Mutations in an antibody Fv directed at an archaeal SRP19

The target was the signal recognition particle 19 kDa protein (SRP19) of a Candidatus Bathyarchaeota archaeon. Its site comprised the end of a helix, the loop and strand that follow, and a neighbouring patch of charged residues.

Target sequence: MRRRDEIVLWPAYFDLTKTRSQGRRVPKKLAKANPSVDDIAKALQSLNVPHRIVPDAAYPRIPYERKGMILVKKVMPKNKFIKEVAAKIESSRSISGARKT

Starting Fv: VH: QVQLVQSGAEVKKPGASVKVSCKASGYTSTDLQIHWVRQAPGQGLEWMGWINLDSGDTNFAQIFQGRVTLTRDTSISTAYMDLNRLKSDDTAVYYCARDFRKPGISYSIRLDVWGAGTTVTVSS VL: DIQMTQSPSSLSASVGDRVTITCQASQDIDIWLNWYQQQPGKAPKLLIYDATTLHTGVPSRFSGSGSGTDFTFTISSLQPEDIGTYYCQQVLTGPTFGGGTKLEIK

Folding the sequences together gives this model.
Amino acid sequence: MRRRDEIVLWPAYFDLTKTRSQGRRVPKKLAKANPSVDDIAKALQSLNVPHRIVPDAAYPRIPYERKGMILVKKVMPKNKFIKEVAAKIESSRSISGARKT
Amino acid sequence: QVQLVQSGAEVKKPGASVKVSCKASGYTSTDLQIHWVRQAPGQGLEWMGWINLDSGDTNFAQIFQGRVTLTRDTSISTAYMDLNRLKSDDTAVYYCARDFRKPGISYSIRLDVWGAGTTVTVSS
Amino acid sequence: DIQMTQSPSSLSASVGDRVTITCQASQDIDIWLNWYQQQPGKAPKLLIYDATTLHTGVPSRFSGSGSGTDFTFTISSLQPEDIGTYYCQQVLTGPTFGGGTKLEIK
Repeated sequence: MRRRDEIVLWPAYFDLTKTRSQGRRVPKKLAKANPSVDDIAKALQSLNVPHRIVPDAAYPRIPYERKGMILVKKVMPKNKFIKEVAAKIESSRSISGARKT
Repeated sequence: QVQLVQSGAEVKKPGASVKVSCKASGYTSTDLQIHWVRQAPGQGLEWMGWINLDSGDTNFAQIFQGRVTLTRDTSISTAYMDLNRLKSDDTAVYYCARDFRKPGISYSIRLDVWGAGTTVTVSS
Repeated sequence: DIQMTQSPSSLSASVGDRVTITCQASQDIDIWLNWYQQQPGKAPKLLIYDATTLHTGVPSRFSGSGSGTDFTFTISSLQPEDIGTYYCQQVLTGPTFGGGTKLEIK
């Protein structure tokens, strides 16, 4: 239809608790335990990257976990983009953790 | 009901600098991001950059790198735009505008609240 | 750098007319395009975002359509208060505005 230049971001890409064969796409130092689509979306908003959230989508490798997915227009190589998003998730989590009271 | 209140008009000489303020008043959220857009006389709109008032993160259009500094004072919900080494073609109205950042199933930049603009005139 | 070509640069129409303005992006921007209205002497006002979504409080006579590179803005029945300049803005990356369309009422 019109998914030619869209990329999908799955929470598993950024998940410290997953192996690379289970779908993690970043080094463990850039990963977060049990990331959500909201964590990814917040990072994307901080980068001013337009996106849509598809809640309850199931990652094909883990179909019982319906953690959703995010659709983004591809504007750079996917691996570079994923690392930039991961770095932003890590910095946002530090700020969020410090403000929990 | 959010309002953006900008500082008053400025007249400057070439080579000087100018600092424009933009105060957010009324009901404000915790993730306030301010964009700066200018409009030369009789011309269209030109995006300059943004600052996030929470994090202090900034981003600039390439043509303004090195000349524009964006800062904020979170205690008074105010953003500042400093433009240095002014030239006559920097004469414009300078707008601040809020990026609408409500949670939802989609996000993109959308400038939903604008200040009234600050006229900066650069003449010898 | 994504360039936005807006057409026409100006137009004149009568109250009640259907008005159409177009924007063409230099590359595929999906749906990430906004429309703004700037009345004379005033700041711009957001009308439409995500190509088709009306901003809160915007009259239903305004609409947007398109995706990819070709986008259309329509006023179904022109009103006297619709005078001004209309701008599209791509927001995919490094947001850029179109050159504007000056709308006059005759």

Structures and binding outcomes alike were computed from predicted interfaces, and none was measured. Numbering is sequential along each chain, and binder residues are labelled heavy or light. In the starting design, the first lead, heavy CDR3 ran along target residues Gln45 to Ile53, while the light chain covered target Pro50 to Arg52, Lys73 and Val75.

1. With heavy arginine 101 to glycine and heavy isoleucine 105 to aspartate, predicted binding stayed about where it was, and the lead was unchanged. Glycine gave up the arginine's packing and hydrogen bond with target Gln45. Aspartate kept the backbone hydrogen bond to target Ile53, which requires no particular side chain.

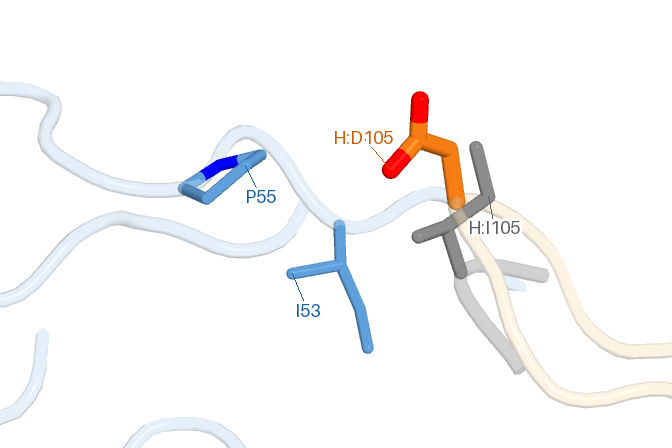
Heavy isoleucine 105 to aspartate near target Ile53 and Pro55, with the old side chain gray, the new one orange and target residues blue. Each close-up shows one of several predicted models, with close polar atoms joined by dashes; the description keeps to bonds found in a majority of the models.

2. In the presence of heavy arginine 101 to tyrosine and light tryptophan 32 to phenylalanine, predicted binding was diminished, and both were discarded. The pose shifted, with the tyrosine lying against target Ala41 and Gln45. Tryptophan had covered target Pro50, His51 and Arg52, whereas the smaller phenylalanine reached only Pro50, a plausible source of the loss.

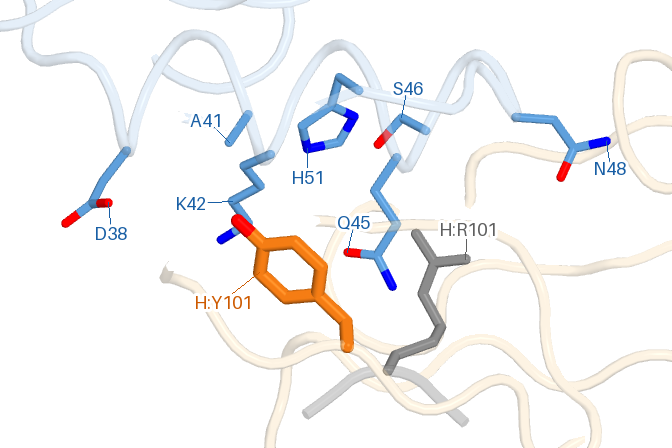
Heavy arginine 101 to tyrosine among target Asp38, Ala41, Lys42 and Gln45.

3. When heavy isoleucine 105 to threonine and light threonine 93 to arginine were introduced, the complex was predicted to be tighter, and this mutant became the current lead. Heavy Thr105 preserved the backbone bond to target Ile53. Light Arg93 grazed target Val75, where threonine had made no lasting contact. These small differences did not clearly explain the gain.

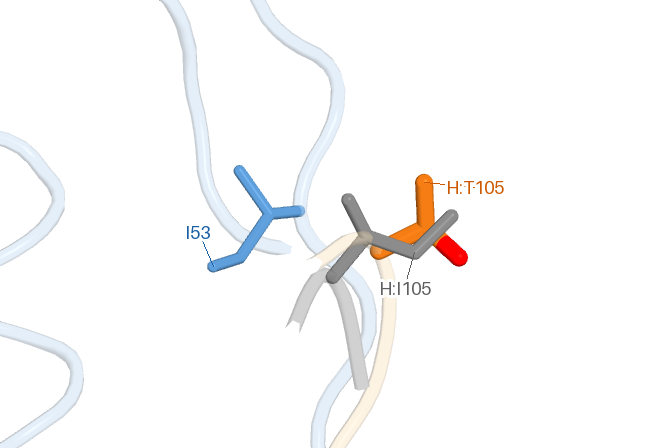
Heavy isoleucine 105 to threonine beside target Ile53.

4. After heavy tryptophan 50 to glutamine and heavy aspartate 57 to glutamate, the Fv was expected to bind much as before, and neither was retained. Glutamine kept a hydrogen bond to target Asn48 but lost the ring's packing on Ser46 and Asn48. The longer glutamate reached target Lys88 and Ser91, whereas aspartate made no steady contact in this lead. Heavy Thr105 also lost its backbone bond, so gains and losses may have cancelled.

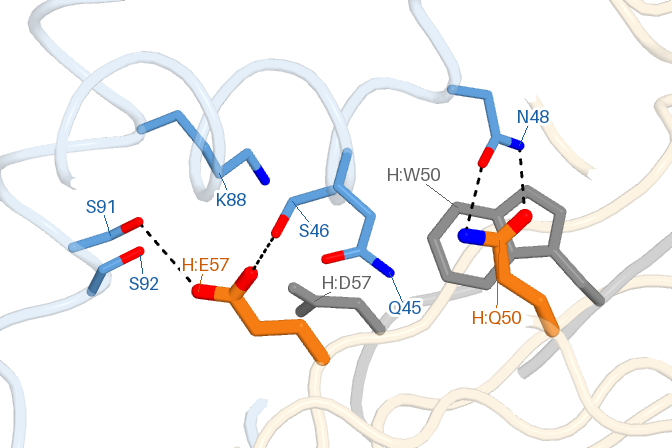
Heavy tryptophan 50 to glutamine and aspartate 57 to glutamate, with target Ser46, Asn48, Lys88 and Ser91.

5. The effect of heavy threonine 105 to serine with light valine 91 to aspartate was to reduce predicted binding sharply, and the mutant was rejected. No reliable pose emerged. Serine should still permit a backbone bond, so suspicion fell on the aspartate, which may have buried a charge where valine had brushed target Asn48 and Pro50.

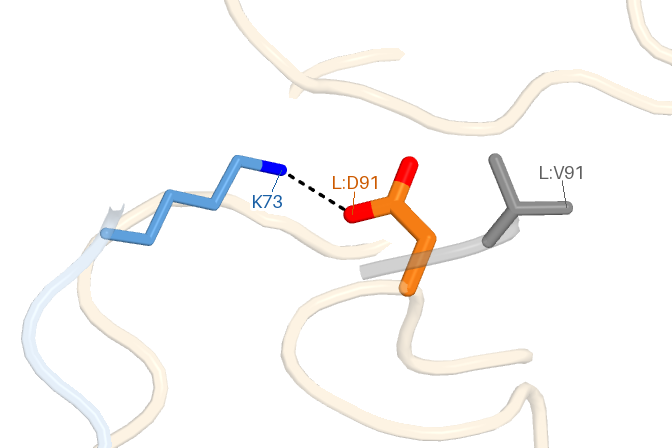
Light valine 91 to aspartate, shown with target Lys73.

6. Relative to the current lead, heavy threonine 105 to histidine and heavy tyrosine 107 to leucine gave a far poorer predicted binder, which was set aside. Its placement on the target was uncertain. The original residues had made backbone bonds to target Ile53 and His51 respectively, and the tyrosine also lay against Gln45 and His51. Changing both may have unsettled this pairing.

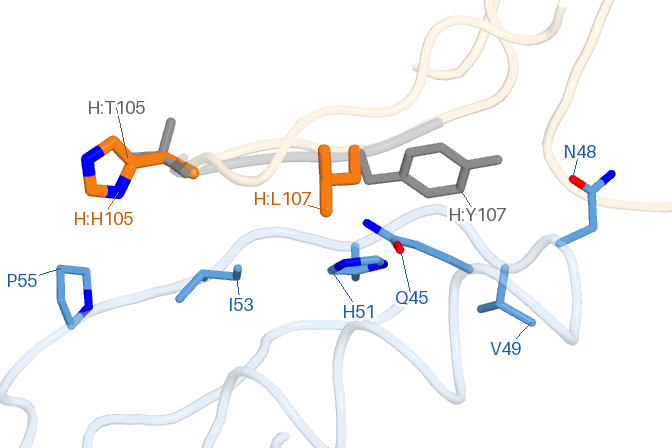
Heavy tyrosine 107 to leucine and threonine 105 to histidine, along target Gln45, His51 and Ile53.

7. For heavy tryptophan 50 to phenylalanine and heavy tyrosine 107 to valine, predicted binding was essentially level, and the lead stood. Phenylalanine still rested on target Ser46 and Asn48, without the hydrogen bond. Valine lost target Gln45 but kept both packing and backbone bonding with His51. A ring was thus apparently dispensable at heavy 107, where valine's preference for extended backbones may have served better than leucine.

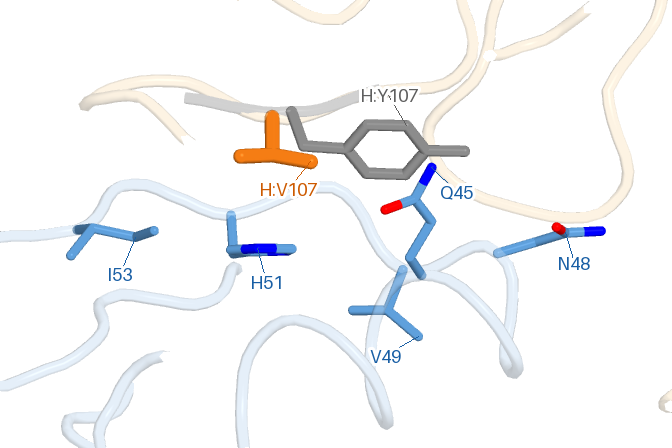
Heavy tyrosine 107 to valine near target Gln45, Asn48 and His51.

8. With heavy serine 108 to aspartate and light leucine 92 to isoleucine, modelled binding appeared greatly diminished, and neither was kept. The complex could not be modelled with confidence. Both original residues had packed against target Pro50, and the leucine against Lys73 too. A charge beside the nonpolar proline, or altered branching at light 92, could have been responsible.

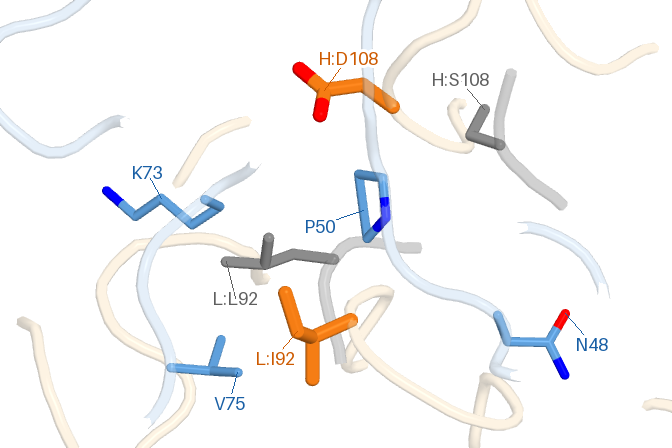
Light leucine 92 to isoleucine and heavy serine 108 to aspartate, around target Pro50, Lys73 and Val75.

9. When heavy threonine 105 to arginine and heavy serine 108 to arginine were combined, the predicted complex was much weaker, and the lead remained. No dependable pose showed whether the contacts with target Ile53 and Pro50 survived. Both charges had now fared badly at heavy 108, suggesting a need for something small and neutral, although neither was tested alone.

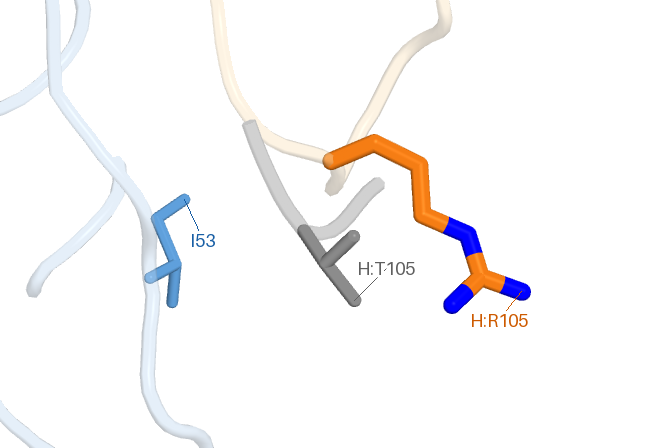
Heavy threonine 105 to arginine beside target Ile53.

10. After heavy arginine 101 to lysine and heavy threonine 105 to isoleucine, the Fv was predicted to bind about as before, and both were dropped. In the current lead, the arginine formed a salt bridge with target Asp38 and a hydrogen bond with Gln45, whereas lysine only skimmed Gln45. Isoleucine kept the backbone bond to target Ile53. The arginine's contacts therefore seemed to contribute little.

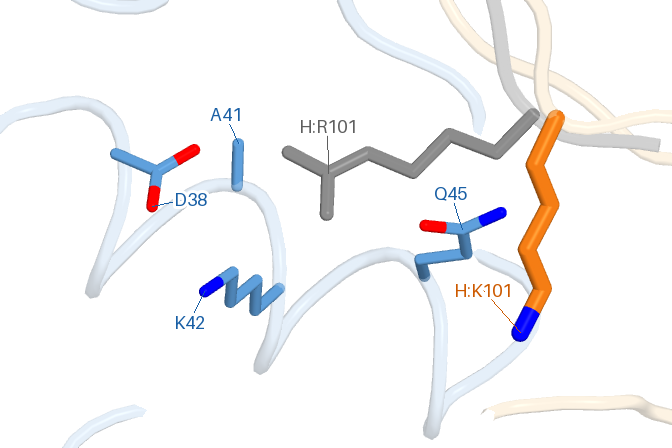
Heavy arginine 101 to lysine near target Asp38 and Gln45.

11. Light aspartate 28 to proline with light aspartate 30 to lysine greatly reduced predicted binding, and the pair was abandoned. The model found no convincing arrangement. Light Asp28 had formed a salt bridge with target Lys73, and light Asp30 with Arg3 and Arg52. Removing both acids and adding a positive charge probably outweighed any relief of repulsion from target Asp5 and Glu6.

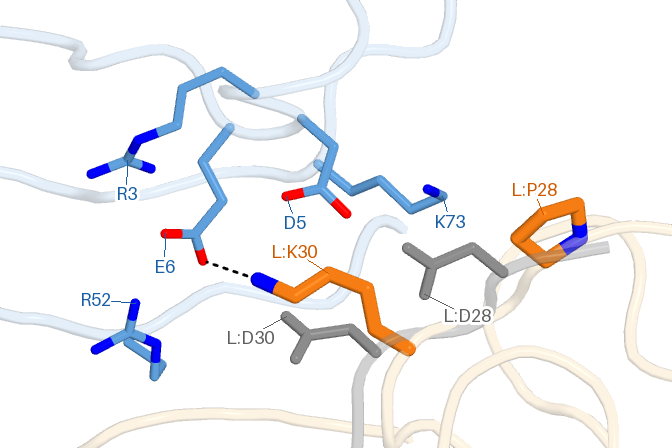
Light aspartate 30 to lysine and aspartate 28 to proline, facing target Arg3, Asp5, Glu6, Arg52 and Lys73.

12. Compared with the current lead, heavy arginine 101 to glutamine and heavy threonine 105 to tyrosine made a roughly equivalent predicted binder, which was not adopted. Glutamine lost the contacts with target Asp38 and Gln45. Tyrosine kept the backbone bond and added packing on target Ile53 and Pro55, so there was evidently room for bulk here, though without net benefit.

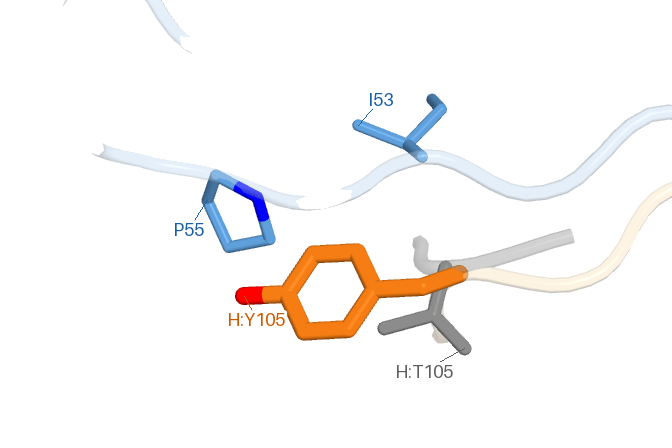
Heavy threonine 105 to tyrosine beside target Ile53 and Pro55.

13. In the case of heavy aspartate 99 to asparagine and heavy isoleucine 109 to proline, predicted binding improved, and the mutant became the current lead. Asparagine hydrogen-bonded to target Asn48, where aspartate had made no steady contact. Proline extended the isoleucine's packing from target Asn48 to Pro50 and may have stiffened the loop. Heavy Trp50 gained packing on target Leu47 but lost its Asn48 hydrogen bond, while heavy Ser108 left Pro50.

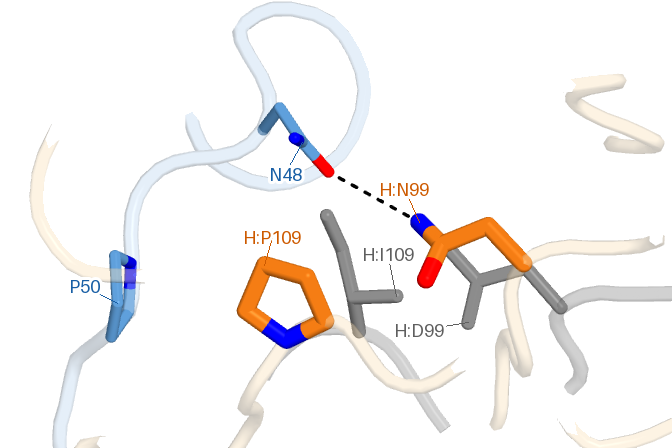
Heavy isoleucine 109 to proline and aspartate 99 to asparagine, with target Asn48 and Pro50.

14. In the presence of heavy arginine 101 to isoleucine and heavy serine 106 to proline, predicted binding was enhanced, and both were carried forward. Like their predecessors, the new residues made only glancing contact, isoleucine with target Gln45 and proline with His51 and Arg52. Elsewhere, heavy Gln33 gained a hydrogen bond to the backbone of target Ser46, and heavy Thr105 packed on Ile53 and bonded to its backbone, although heavy Asn99 released Asn48. The benefit may have come indirectly, through loop shape.

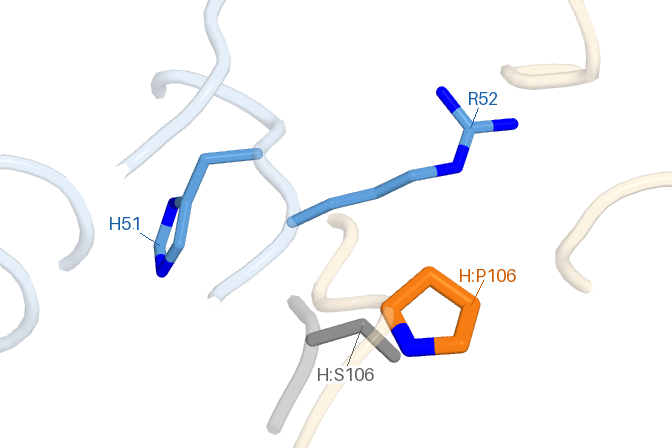
Heavy serine 106 to proline near target His51 and Arg52.

15. When heavy proline 106 to serine and heavy proline 109 to valine were introduced, the complex was predicted to be far weaker, and the prolines were kept. Serine packed on target Arg52, but valine lost Pro50 and scarcely reached Asn48. Heavy Gln33 and heavy Asn52 both lost hydrogen bonds to the backbone of target Ser46, consistent with the prolines helping to seat the heavy chain.

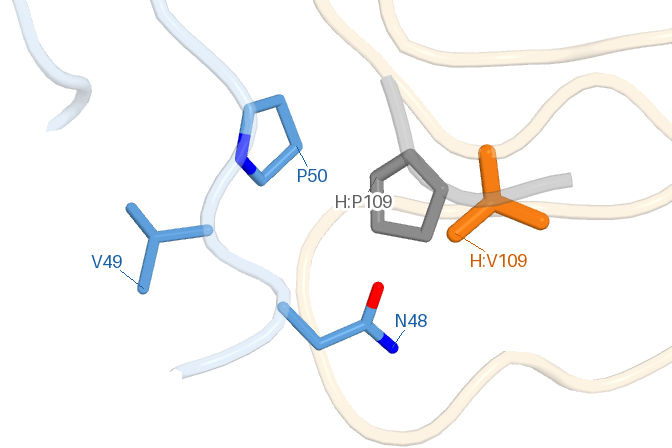
Heavy proline 109 to valine beside target Asn48, Val49 and Pro50.

16. After heavy proline 109 to valine and light arginine 93 to lysine, the Fv was expected to bind much more loosely, and the lead was unchanged. Valine again made only slight contact with target Asn48, and lysine lost the arginine's packing on Val75. The pose shifted, moving heavy Trp50 from target Leu47 and Asn48 to Gln45 and Ser46. Heavy Pro106 evidently could not compensate.

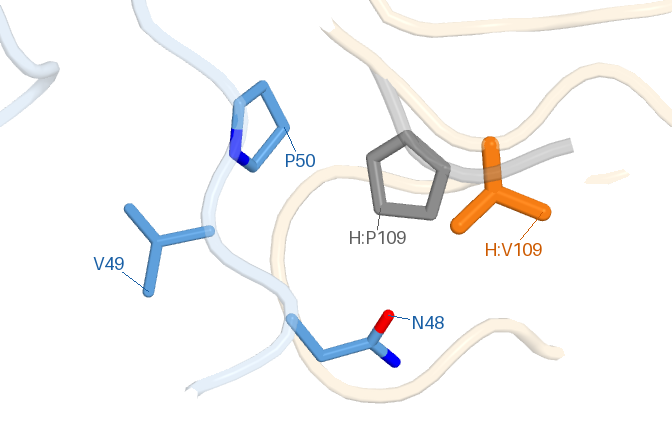
Heavy proline 109 to valine, shown with target Asn48 and Pro50.

17. The effect of heavy proline 109 to glutamine with light aspartate 30 to glutamine was a large fall in predicted binding, and both were rejected. Heavy Gln109 exchanged packing on target Asn48 and Pro50 for a hydrogen bond to Asn48, and the bonds to the Ser46 backbone disappeared. Light Gln30 contacted target Glu6 and Lys73 but forfeited the salt bridges to Arg3 and Arg52. Neutral polar contacts appeared to be poor substitutes.

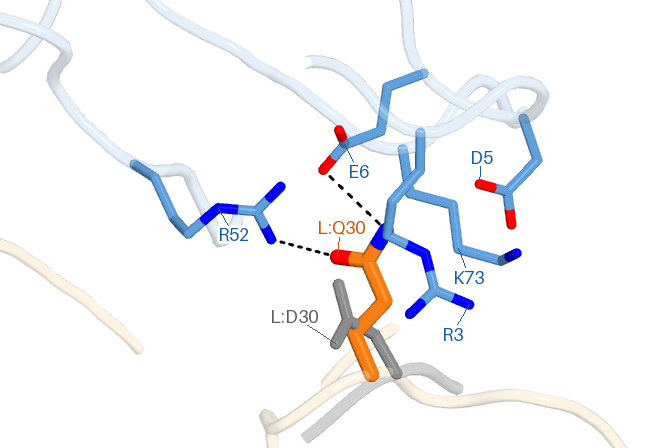
Light aspartate 30 to glutamine among target Arg3, Glu6, Arg52 and Lys73.

18. Relative to the current lead, heavy asparagine 52 to threonine and light aspartate 28 to tyrosine produced a much poorer predicted binder, which was discarded. No trustworthy pose was obtained. The shorter threonine may have missed the asparagine's bond to the backbone of target Ser46, and tyrosine could not replace the aspartate's salt bridges to Arg3 and Lys73.

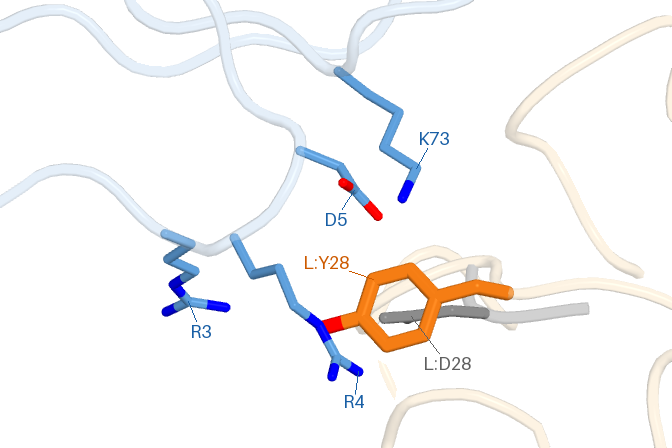
Light aspartate 28 to tyrosine near target Arg3, Asp5 and Lys73.

Mutant 14 was the best design overall, with a confidently modelled interface and far better predicted binding than the start. It carried heavy Asn99, Ile101, Thr105, Pro106 and Pro109, together with light Arg93.

Final Fv: VH: QVQLVQSGAEVKKPGASVKVSCKASGYTSTDLQIHWVRQAPGQGLEWMGWINLDSGDTNFAQIFQGRVTLTRDTSISTAYMDLNRLKSDDTAVYYCARNFIKPGTPYSPRLDVWGAGTTVTVSS VL: DIQMTQSPSSLSASVGDRVTITCQASQDIDIWLNWYQQQPGKAPKLLIYDATTLHTGVPSRFSGSGSGTDFTFTISSLQPEDIGTYYCQQVLRGPTFGGGTKLEIK

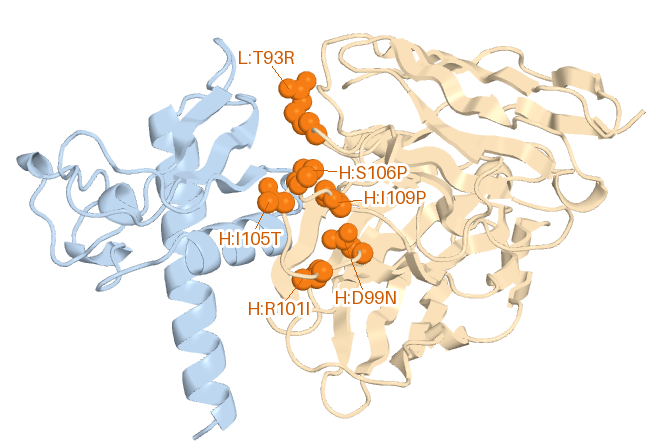
The final complex, with the target pale blue, the binder pale orange and side chains that differ from the start as orange spheres.

Because mutations came in pairs, individual preferences remain inferences. The predictions favored a heavy CDR3 that bonded to the backbone of target His51 and Ile53, with tyrosine or valine at heavy 107 and some latitude at heavy 101 and 105. They favored proline at heavy 109 against target Asn48 and Pro50, possibly aided by proline at heavy 106, and amides at heavy 33 and 52 for the Ser46 backbone. On the light chain, they favored aspartates at 28 and 30 facing target Arg3, Arg52 and Lys73, tryptophan at 32 over Pro50 to Arg52, and leucine at 92 and arginine at 93 beside Val75. The changes to avoid, on these predictions, were removing either light aspartate, replacing heavy Pro109, shrinking light Trp32, and placing charge near target Pro50 at heavy 108 or light 91.